Interviewer: Which part of the target's surface does the binder cover?

Designer: A helix and nearby loops of Endonuclease VII from Caudoviricetes, where charged side chains surround a few hydrophobic ones. The binder, a 94-residue minibinder, meets this patch with its second and third helices. All structures here are predicted, and every outcome is computed from them rather than measured.

Interviewer: The target sequence is: MATATVRTCQQCSAKFSRTSRSQSLQLCQDCDGVYARCIRCGEFKSTDLFNAHKSRRNGIDNKCRECDADRKLRERYGISLAEYKDLLDEQDGKCAICHTVAKLHVDHCHVTGKKRGLLCSQCNTAIGLLKEDLNLLSRAAEYLELHH

The starting binder is: MEHLVEKVRRQLDELEPIVAGQSPEFQDAYYRIQDTYQGVLEQLSGIAERRRRGPAAGYSARDEQADREMEEIAELALESNIRKAEKLLAIARS

Predicted structure:
Amino acid sequence: MATATVRTCQQCSAKFSRTSRSQSLQLCQDCDGVYARCIRCGEFKSTDLFNAHKSRRNGIDNKCRECDADRKLRERYGISLAEYKDLLDEQDGKCAICHTVAKLHVDHCHVTGKKRGLLCSQCNTAIGLLKEDLNLLSRAAEYLELHH
Amino acid sequence: MEHLVEKVRRQLDELEPIVAGQSPEFQDAYYRIQDTYQGVLEQLSGIAERRRRGPAAGYSARDEQADREMEEIAELALESNIRKAEKLLAIARS
């Protein structure tokens, strides 16, 4: 006579047995549908911490929002979410040049690739249009002062 | 989002009556928190207005995505404000 396999819920540690093939192998009935495992960090988190995903069977993404944010920052800017948060904290939530609260882009030295700080779109574009050239920037500032 | 906005507001309200009696460094930190908080409120107000007007005013899916990204940054900025305000409150209570 075969006995049902007793499993341990990976979220709450409760013992449970599977009663149908559609039931989770990892989560008890109380946690199933309430928690999901993030494939990136490996943690079980409330389904509220995941974005909707129409194509998936449970209707949510398989990565939590924090891991997705970290992935996007690494892909777009080459920095972690933790690094981005540190820069933001140092800059008081503002652009490093104009000190405005805005959507901030990670700035990097075009020559070395090193990350310098967080800039709003306008300041990022402005230093780029002046070729990130300190002499050119200085001459622009002198021009404005003389013709103010 | 609103719970973070409200928490910073309460912290600033608690700090406001004691700021004048504190060091210049403390005062500077308080005003930087306040300035960031006001900037966040302005950004959130703009987002809400754009969403209210909606597609009839030209609000596109790309605009909505940009506003969601700005909200993520606003959240991070408010969380930073909360930590900084807690440090100031701890100094004032010691």
């Amino acid at each position: 006579m075969a006995t049902a396999t007793v499993r341990t819920c990976q979220q709450c540690s409760a013992k449970f047995s599977r009663t149908s093939r559609s039931q989770s192998l990892q989560l008890c009935q109380d946690c199933d549908g309430v928690y999901a495992r993030c494939i990136r960090c490996g943690e079980f988190k409330s389904t509220d911490l995941f974005n909707a995903h129409k194509s998936r069977r449970n209707g949510i993404d398989n990565k939590c929002r924090e891991c997705d944010a970290d992935r996007k920052l690494r892909e777009r800017y080459g920095i972690s979410l933790a690094e981005y948060k540190d820069l933001l904290d140092e800059q008081d939530g503002k652009c490093a040049i104009c000190h405005t609260v805005a959507k901030l882009h990670v700035d990097h030295c075009h020559v070395t690739g090193k990350k310098r700080g967080l800039l709003c779109s306008q300041c990022n574009t402005a230093i780029g249009l002046l070729k990130e050239d300190l002499n050119l920037l200085s001459r622009a500032a002198e021009y404005l002062e003389l013709h103010h | 989002m609103e719970h973070l906005v409200e928490k910073v507001r309460r912290q600033l309200d608690e700090l406001e009556p004691i700021v004048a009696g504190q060091s210049p460094e403390f005062q500077d930190a308080y005003y930087r928190i306040q300035d960031t908080y006001q900037g966040v409120l302005e950004q959130l107000s703009g987002i809400a207005e754009r969403r209210r007007r909606g597609p009839a005013a030209g609000y596109s899916a790309r605009d909505e995505q940009a506003d969601r990204e700005m909200e993520e940054i606003a959240e991070l900025a408010l969380e930073s404000n909360i930590r900084k305000a807690e440090k100031l409150l701890a100094i004032a209570r010691s």

How do they fit together?

Designer: The target offers Tyr84, Lys85, Leu88 and Asp89 on its helix, and Asp92, Gly93, Lys94 and Val101 to Lys103 in loops. Binder helix 2 lies along the loops, with Arg32 forming a salt bridge to the target's Asp92, while helix 3 spans both helix and loops. Each trial edits the binder and is compared with the baseline, the best design so far.

Interviewer: The first edit is Lys87→Arg, in helix 3, where the lysine has no lasting contact with the target. What happens?

Designer: It is predicted to be neutral, so the baseline stands. Arginine keeps the positive charge and likewise finds no steady partner.

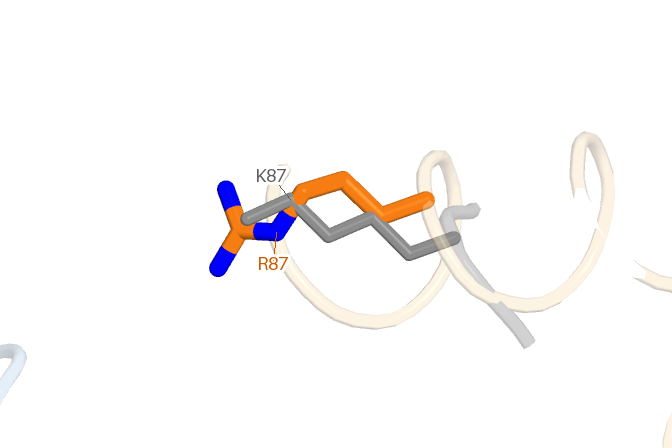
Lys87→Arg, with the old side chain gray and the new one orange; target residues are blue in close-ups, but none is near enough to appear here. Only one of the repeated predictions is pictured each time, with dashes for its possible hydrogen bonds; the text goes by what most predictions agree on, which may be fewer bonds.

Interviewer: What about Gly39→Tyr with Leu76→Arg? Gly39, in helix 2, grazes the target's Val101, and Leu76, in helix 3, rests against its Tyr84, Lys85 and Leu88.

Designer: The pair ranks far worse, with no reliable binding arrangement predicted. Tyrosine may need more room than glycine leaves, and arginine brings charge to a hydrophobic contact beside a target lysine. Either could be responsible.

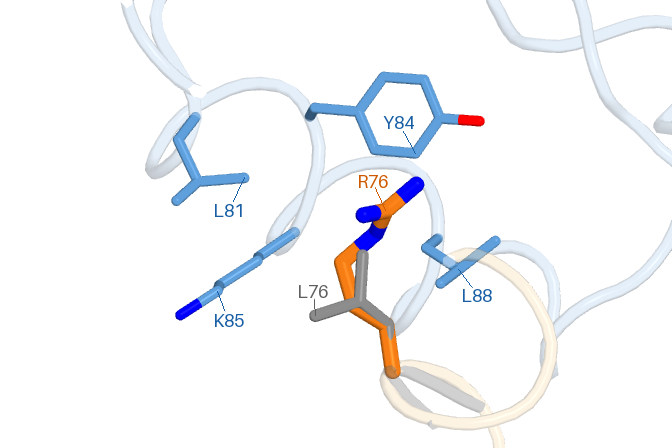
Leu76→Arg overlaid on the baseline pose, with target Leu81, Tyr84, Lys85 and Leu88.

Interviewer: Arg83, in helix 3, forms a salt bridge with the target's Asp89. How does Arg83→Gln fare?

Designer: It is a large predicted loss, and the binder's placement becomes uncertain. Glutamine can donate hydrogen bonds but is shorter and uncharged, which suggests that the charge pairing with Asp89 matters.

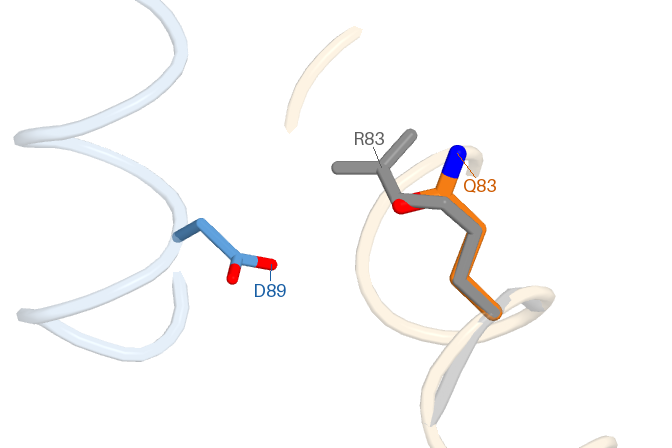
Arg83→Gln overlaid on the baseline pose, with target Asp89.

Interviewer: Take Asp35→Trp with Ser80→Tyr. Asp35, in helix 2, has a salt bridge to the target's Lys94, and Ser80, in helix 3, hydrogen-bonds to its Asp89.

Designer: This variant underperforms badly in silico and has no dependable pose. Both edits put a large aromatic where a small polar residue meets a charge. Crowding or lost polar contacts could explain it, at either position.

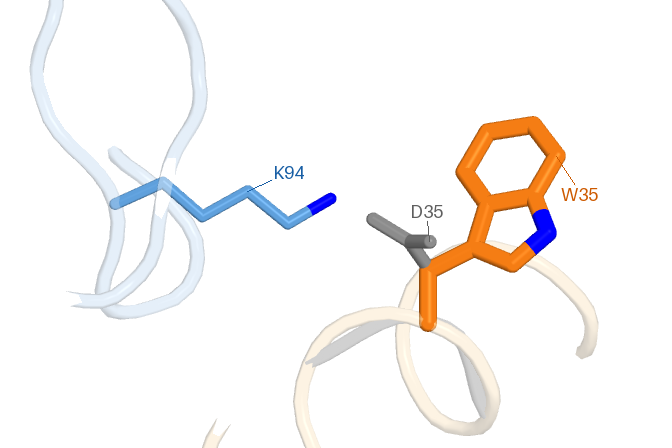
Asp35→Trp overlaid on the baseline pose, with target Lys94.

Interviewer: And Gln43→Arg together with Arg83→Gln? Gln43, in helix 2, lies against the target's Val101 and hydrogen-bonds to its backbone, while Arg83 pairs with Asp89.

Designer: The combination is predicted to be strongly deleterious, with no clear docking. Since Arg83→Gln does that alone, we learn only that arginine at 43 does not rescue it.

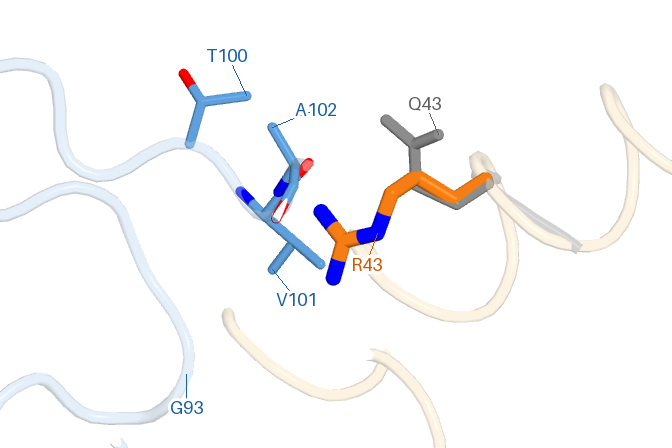
Gln43→Arg overlaid on the baseline pose, with target Gly93, Thr100, Val101 and Ala102.

Interviewer: Next is Gly39→Met with Ser80→Thr, replacing the glycine beside the target's Val101 and the serine bonded to its Asp89.

Designer: That ranks far below the baseline, and the complex is poorly defined. Threonine keeps a hydroxyl, but its branch might disturb the bond's geometry or the helix. Methionine might crowd the target's loop. The trial cannot separate these possibilities.

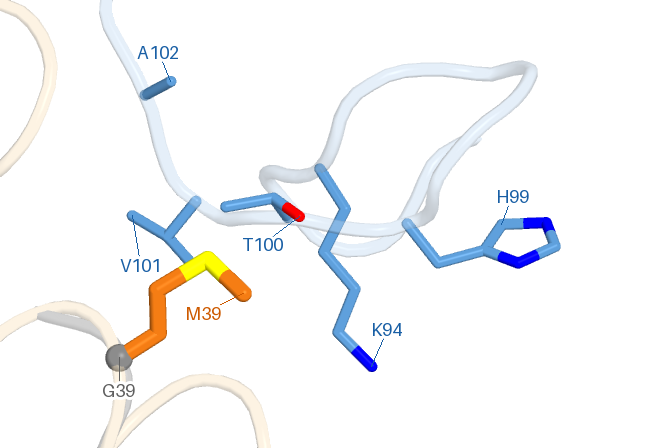
Gly39→Met overlaid on the baseline pose, with target Lys94, His99, Thr100, Val101 and Ala102.

Interviewer: How about Val40→Phe with Lys84→His? Val40, in helix 2, just brushes the target's Val101. The binder's Lys84, in helix 3, lies against the target's Asp89, hydrogen-bonds to its backbone and forms a salt bridge with Asp92.

Designer: A large predicted loss follows, without a trustworthy pose. Histidine is shorter than lysine and mostly uncharged, so it probably cannot serve both aspartates, though phenylalanine's bulk could also be to blame.

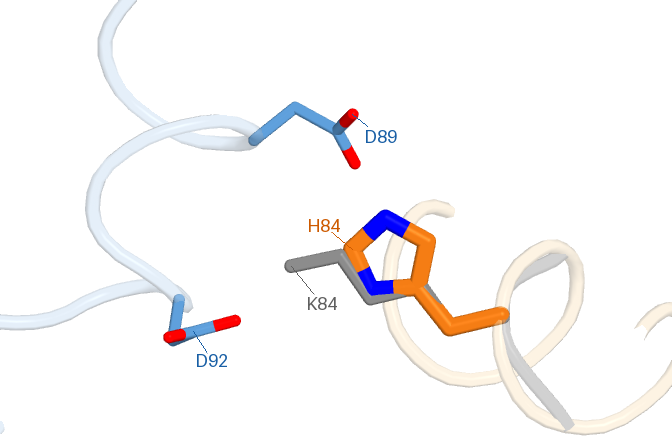
Lys84→His overlaid on the baseline pose, with target Asp89 and Asp92.

Interviewer: Ile73, in helix 3, lightly touches the target's Tyr84, Leu88, Ala102, Lys103 and Leu104. What does Ile73→Leu do?

Designer: It ranks far worse, and the prediction no longer settles on a binding mode. Those light contacts do not explain such a drop. The two residues are equal in size, so perhaps leucine's branch, farther from the backbone, fits poorly here.

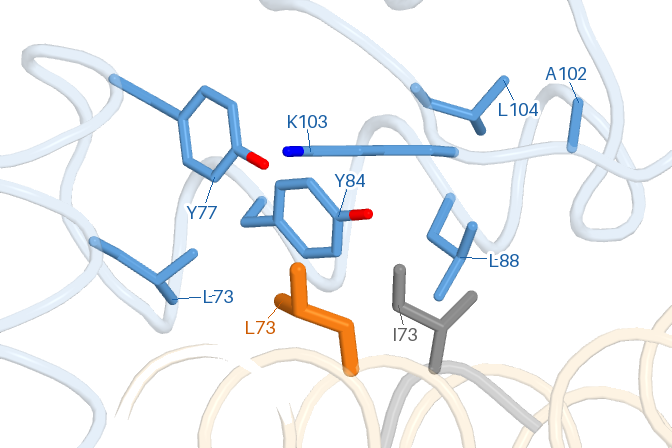
Ile73→Leu, with target residues including Tyr84, Leu88, Ala102, Lys103 and Leu104.

Interviewer: Consider Gln43→Phe with Leu76→Phe. The glutamine bonds to the backbone of the target's Val101, and the leucine sits on its Tyr84, Lys85 and Leu88.

Designer: In silico, the pair underperforms by a wide margin, leaving the pose in doubt. Phenylalanine cannot make that hydrogen bond at 43, and its rigid ring may fit badly at 76. Neither edit is tested alone.

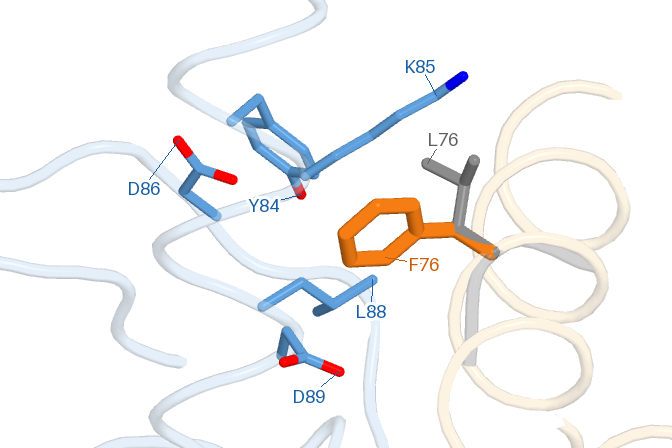
Leu76→Phe overlaid on the baseline pose, with target Tyr84, Lys85, Asp86, Leu88 and Asp89.

Interviewer: What of Asp35→Ser, at the residue that forms the salt bridge with the target's Lys94?

Designer: It is a predicted gain and becomes the baseline. Serine hydrogen-bonds to Lys94, so the partnership survives without the charge. An exposed salt bridge often contributes little, and a small neutral residue may sit more easily near the target's Asp92. That preference would also fit the result with tryptophan.

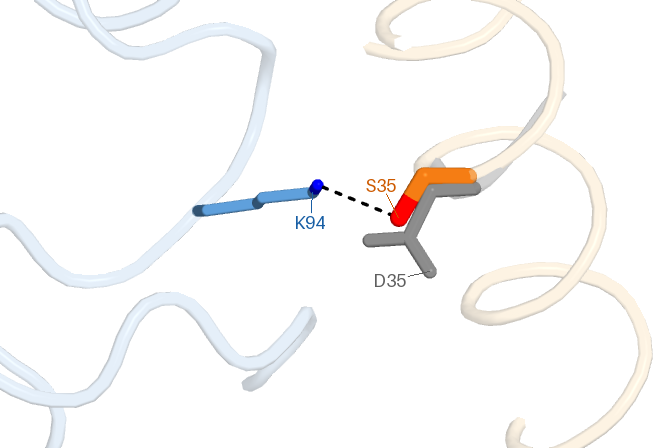
Asp35→Ser, with target Lys94.

Interviewer: On that baseline comes Leu41→Gln with Ile73→Ala. Leu41, in helix 2, has no persistent target contact, and Ile73 now rests on the target's Tyr84.

Designer: The pair ranks better, and both edits carry forward. Gln41 still has no steady partner, while Ala73 lies against the target's Lys103. The binder's Val40 gains packing with Val101, but Met70 loses it with Lys103, Leu76 loses it with Lys85, and Arg83 comes near the like-charged Lys85. A smaller residue at 73 may let the helices resettle, consistent with leucine fitting poorly, but the credit cannot be assigned to either edit.

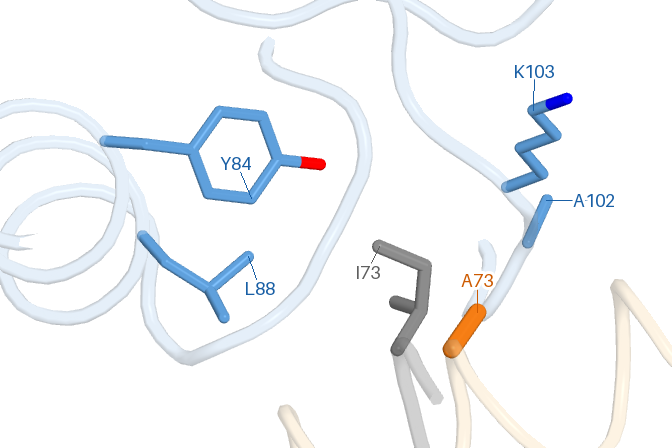
Ile73→Ala, with target Tyr84, Leu88, Ala102 and Lys103.

Interviewer: Ala74, in helix 3, makes no regular contact with the target. What comes of Ala74→Glu?

Designer: It is predicted to be highly deleterious, with no convincing pose. No lost contact accounts for that. Possibly a longer, charged side chain is unwelcome near the target's Val101 and Ala102, or disturbs the binder's own packing.

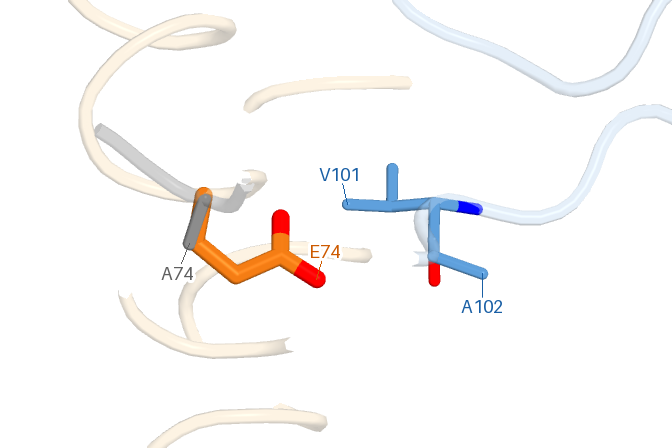
Ala74→Glu overlaid on the baseline pose, with target Val101 and Ala102.

Interviewer: Then Thr36→Ser with Ser80→Ala? Thr36, in helix 2, hydrogen-bonds to the backbone of the target's Asp92, and Ser80 to its Asp89.

Designer: These small changes bring a large predicted loss and an unresolved pose. Alanine removes the hydroxyl at 80, while serine keeps it at 36 but drops a methyl group. Every replacement of Ser80 has come in a losing pair, which hints at its importance without isolating it.

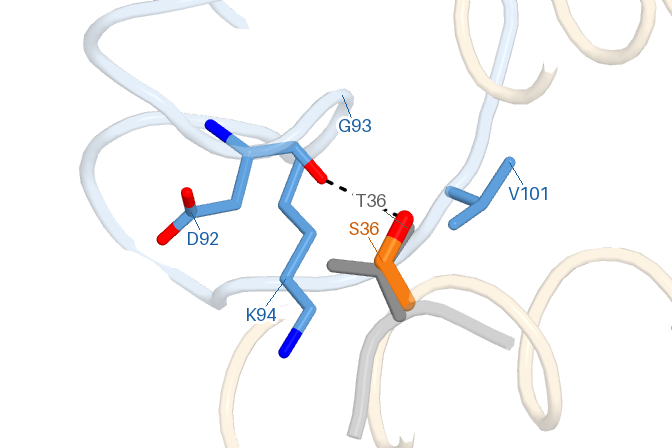
Thr36→Ser, with target Asp92, Gly93, Lys94 and Val101.

Interviewer: What does Gln43→Tyr give, replacing the residue that lies on the target's Val101 and bonds to its backbone?

Designer: It ranks far worse. Tyrosine still packs against Val101, but the hydrogen bond is gone, and the binder's Met70 loses contact with the target's Ala102. Packing alone seems a poor substitute for that backbone bond.

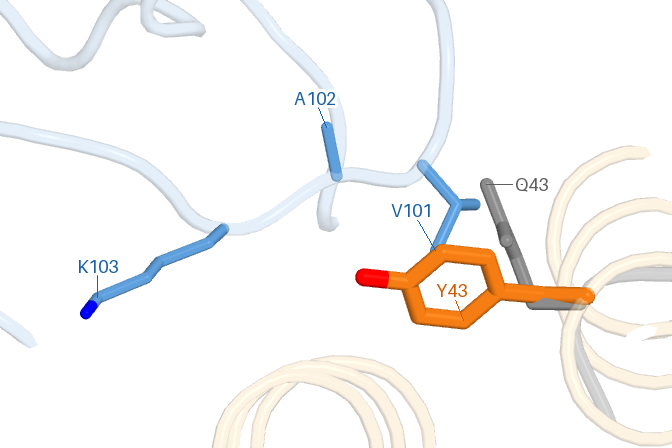
Gln43→Tyr, with target Val101, Ala102 and Lys103.

Interviewer: Ala77, in helix 3, only skims the target's Leu88, Gly93 and Val101. How does Ala77→Ile do?

Designer: It outperforms the baseline in silico and is kept. Isoleucine packs against Leu88 and Gly93, probably filling hydrophobic space that alanine leaves open. The binder's Met70 regains its contact with Lys103, and Arg83 is no longer close to the target's Lys85, although Val40 gives up its packing on Val101.

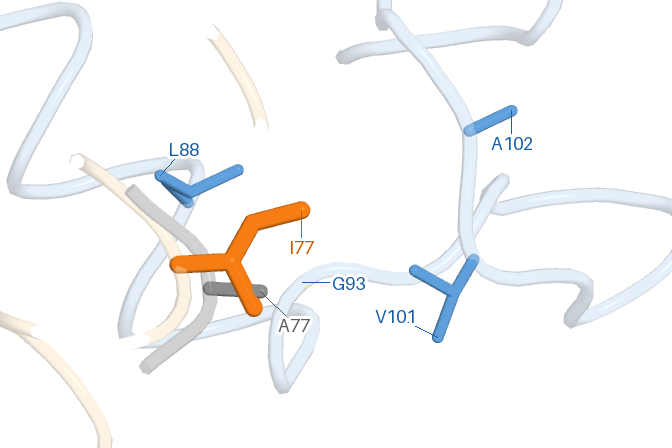
Ala77→Ile, with target Leu88, Gly93, Val101 and Ala102.

Interviewer: What about Gly39→Asp with Glu69→Leu? Gly39 still grazes the target's Val101. Glu69, in helix 3, began with salt bridges to its Arg76 and Lys103, and now simply rests against Lys103.

Designer: Together they are predicted to be strongly deleterious, and no firm pose emerges. Leucine removes a negative charge from a positive neighborhood. Aspartate, like tyrosine and methionine before it, may need room that position 39 lacks, though each of those edits comes with a partner.

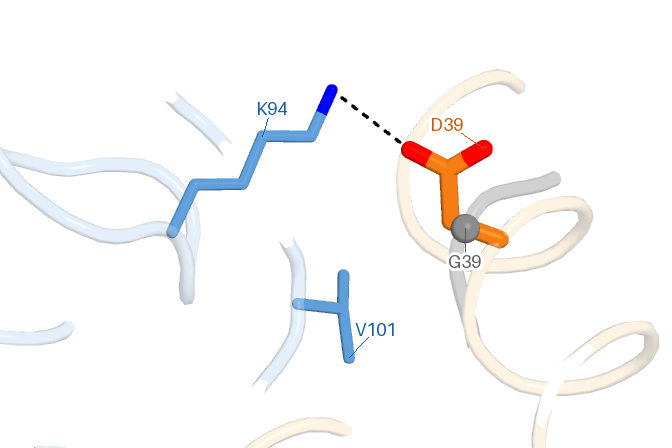
Gly39→Asp, with target Lys94 and Val101.

Interviewer: And Gln43→Asp, where the glutamine retains its hydrogen bond to the backbone of the target's Val101?

Designer: The variant ranks far worse and cannot be placed reliably. Aspartate is shorter, charged and normally unable to donate a hydrogen bond. Taken with the other replacements here, this suggests that glutamine's reach and neutral amide suit that backbone.

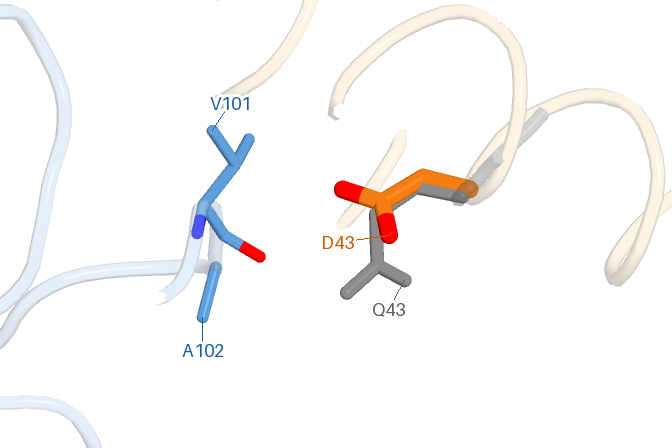
Gln43→Asp overlaid on the baseline pose, with target Val101 and Ala102.

Interviewer: Which design comes out best overall?

Designer: The one carrying Asp35→Ser, Leu41→Gln, Ile73→Ala and Ala77→Ile. It ranks far better than the start, and its interface is predicted with confidence.

Its sequence is: MEHLVEKVRRQLDELEPIVAGQSPEFQDAYYRIQSTYQGVQEQLSGIAERRRRGPAAGYSARDEQADREMEEAAELILESNIRKAEKLLAIARS

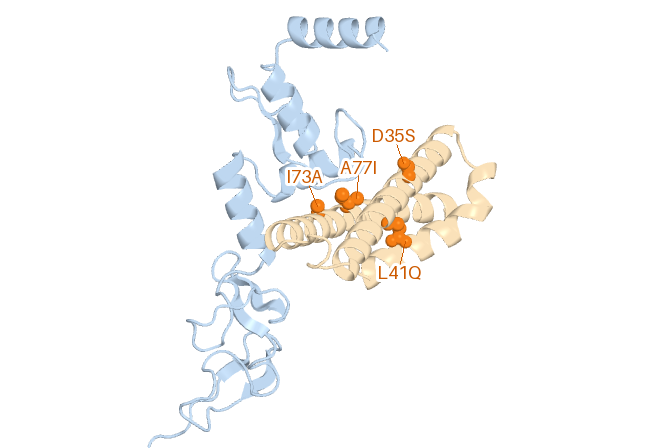
The whole final complex, with the target pale blue, the binder pale orange and the side chains that differ from the start as orange spheres.

Interviewer: So what does this target want from a binder?

Designer: The predictions favor positive side chains facing its aspartates: Arg83 with Asp89, Arg32 with Asp92, and the binder's Lys84 with both. Of these, only Arg83 is tested alone. They also favor neutral hydrogen-bonding residues: Ser35 for the target's Lys94, Gln43 for the Val101 backbone and, less certainly, Thr36 for the Asp92 backbone and Ser80 for Asp89.

For packing, they favor Ile77 against the target's Leu88 and Gly93. The best design also has Leu76 on the target's Tyr84, Met70 on Ala102 and Lys103, and Glu69 and a small Ala73 beside Lys103.

They disfavor neutralizing Arg83, replacing Gln43 with tyrosine or aspartate, and putting leucine at 73 or glutamate at 74. Paired edits also caution against enlarging Gly39 or changing Leu76 or Ser80. Added bulk is favored only at 77, where a hydrophobic gap appears to be waiting for it.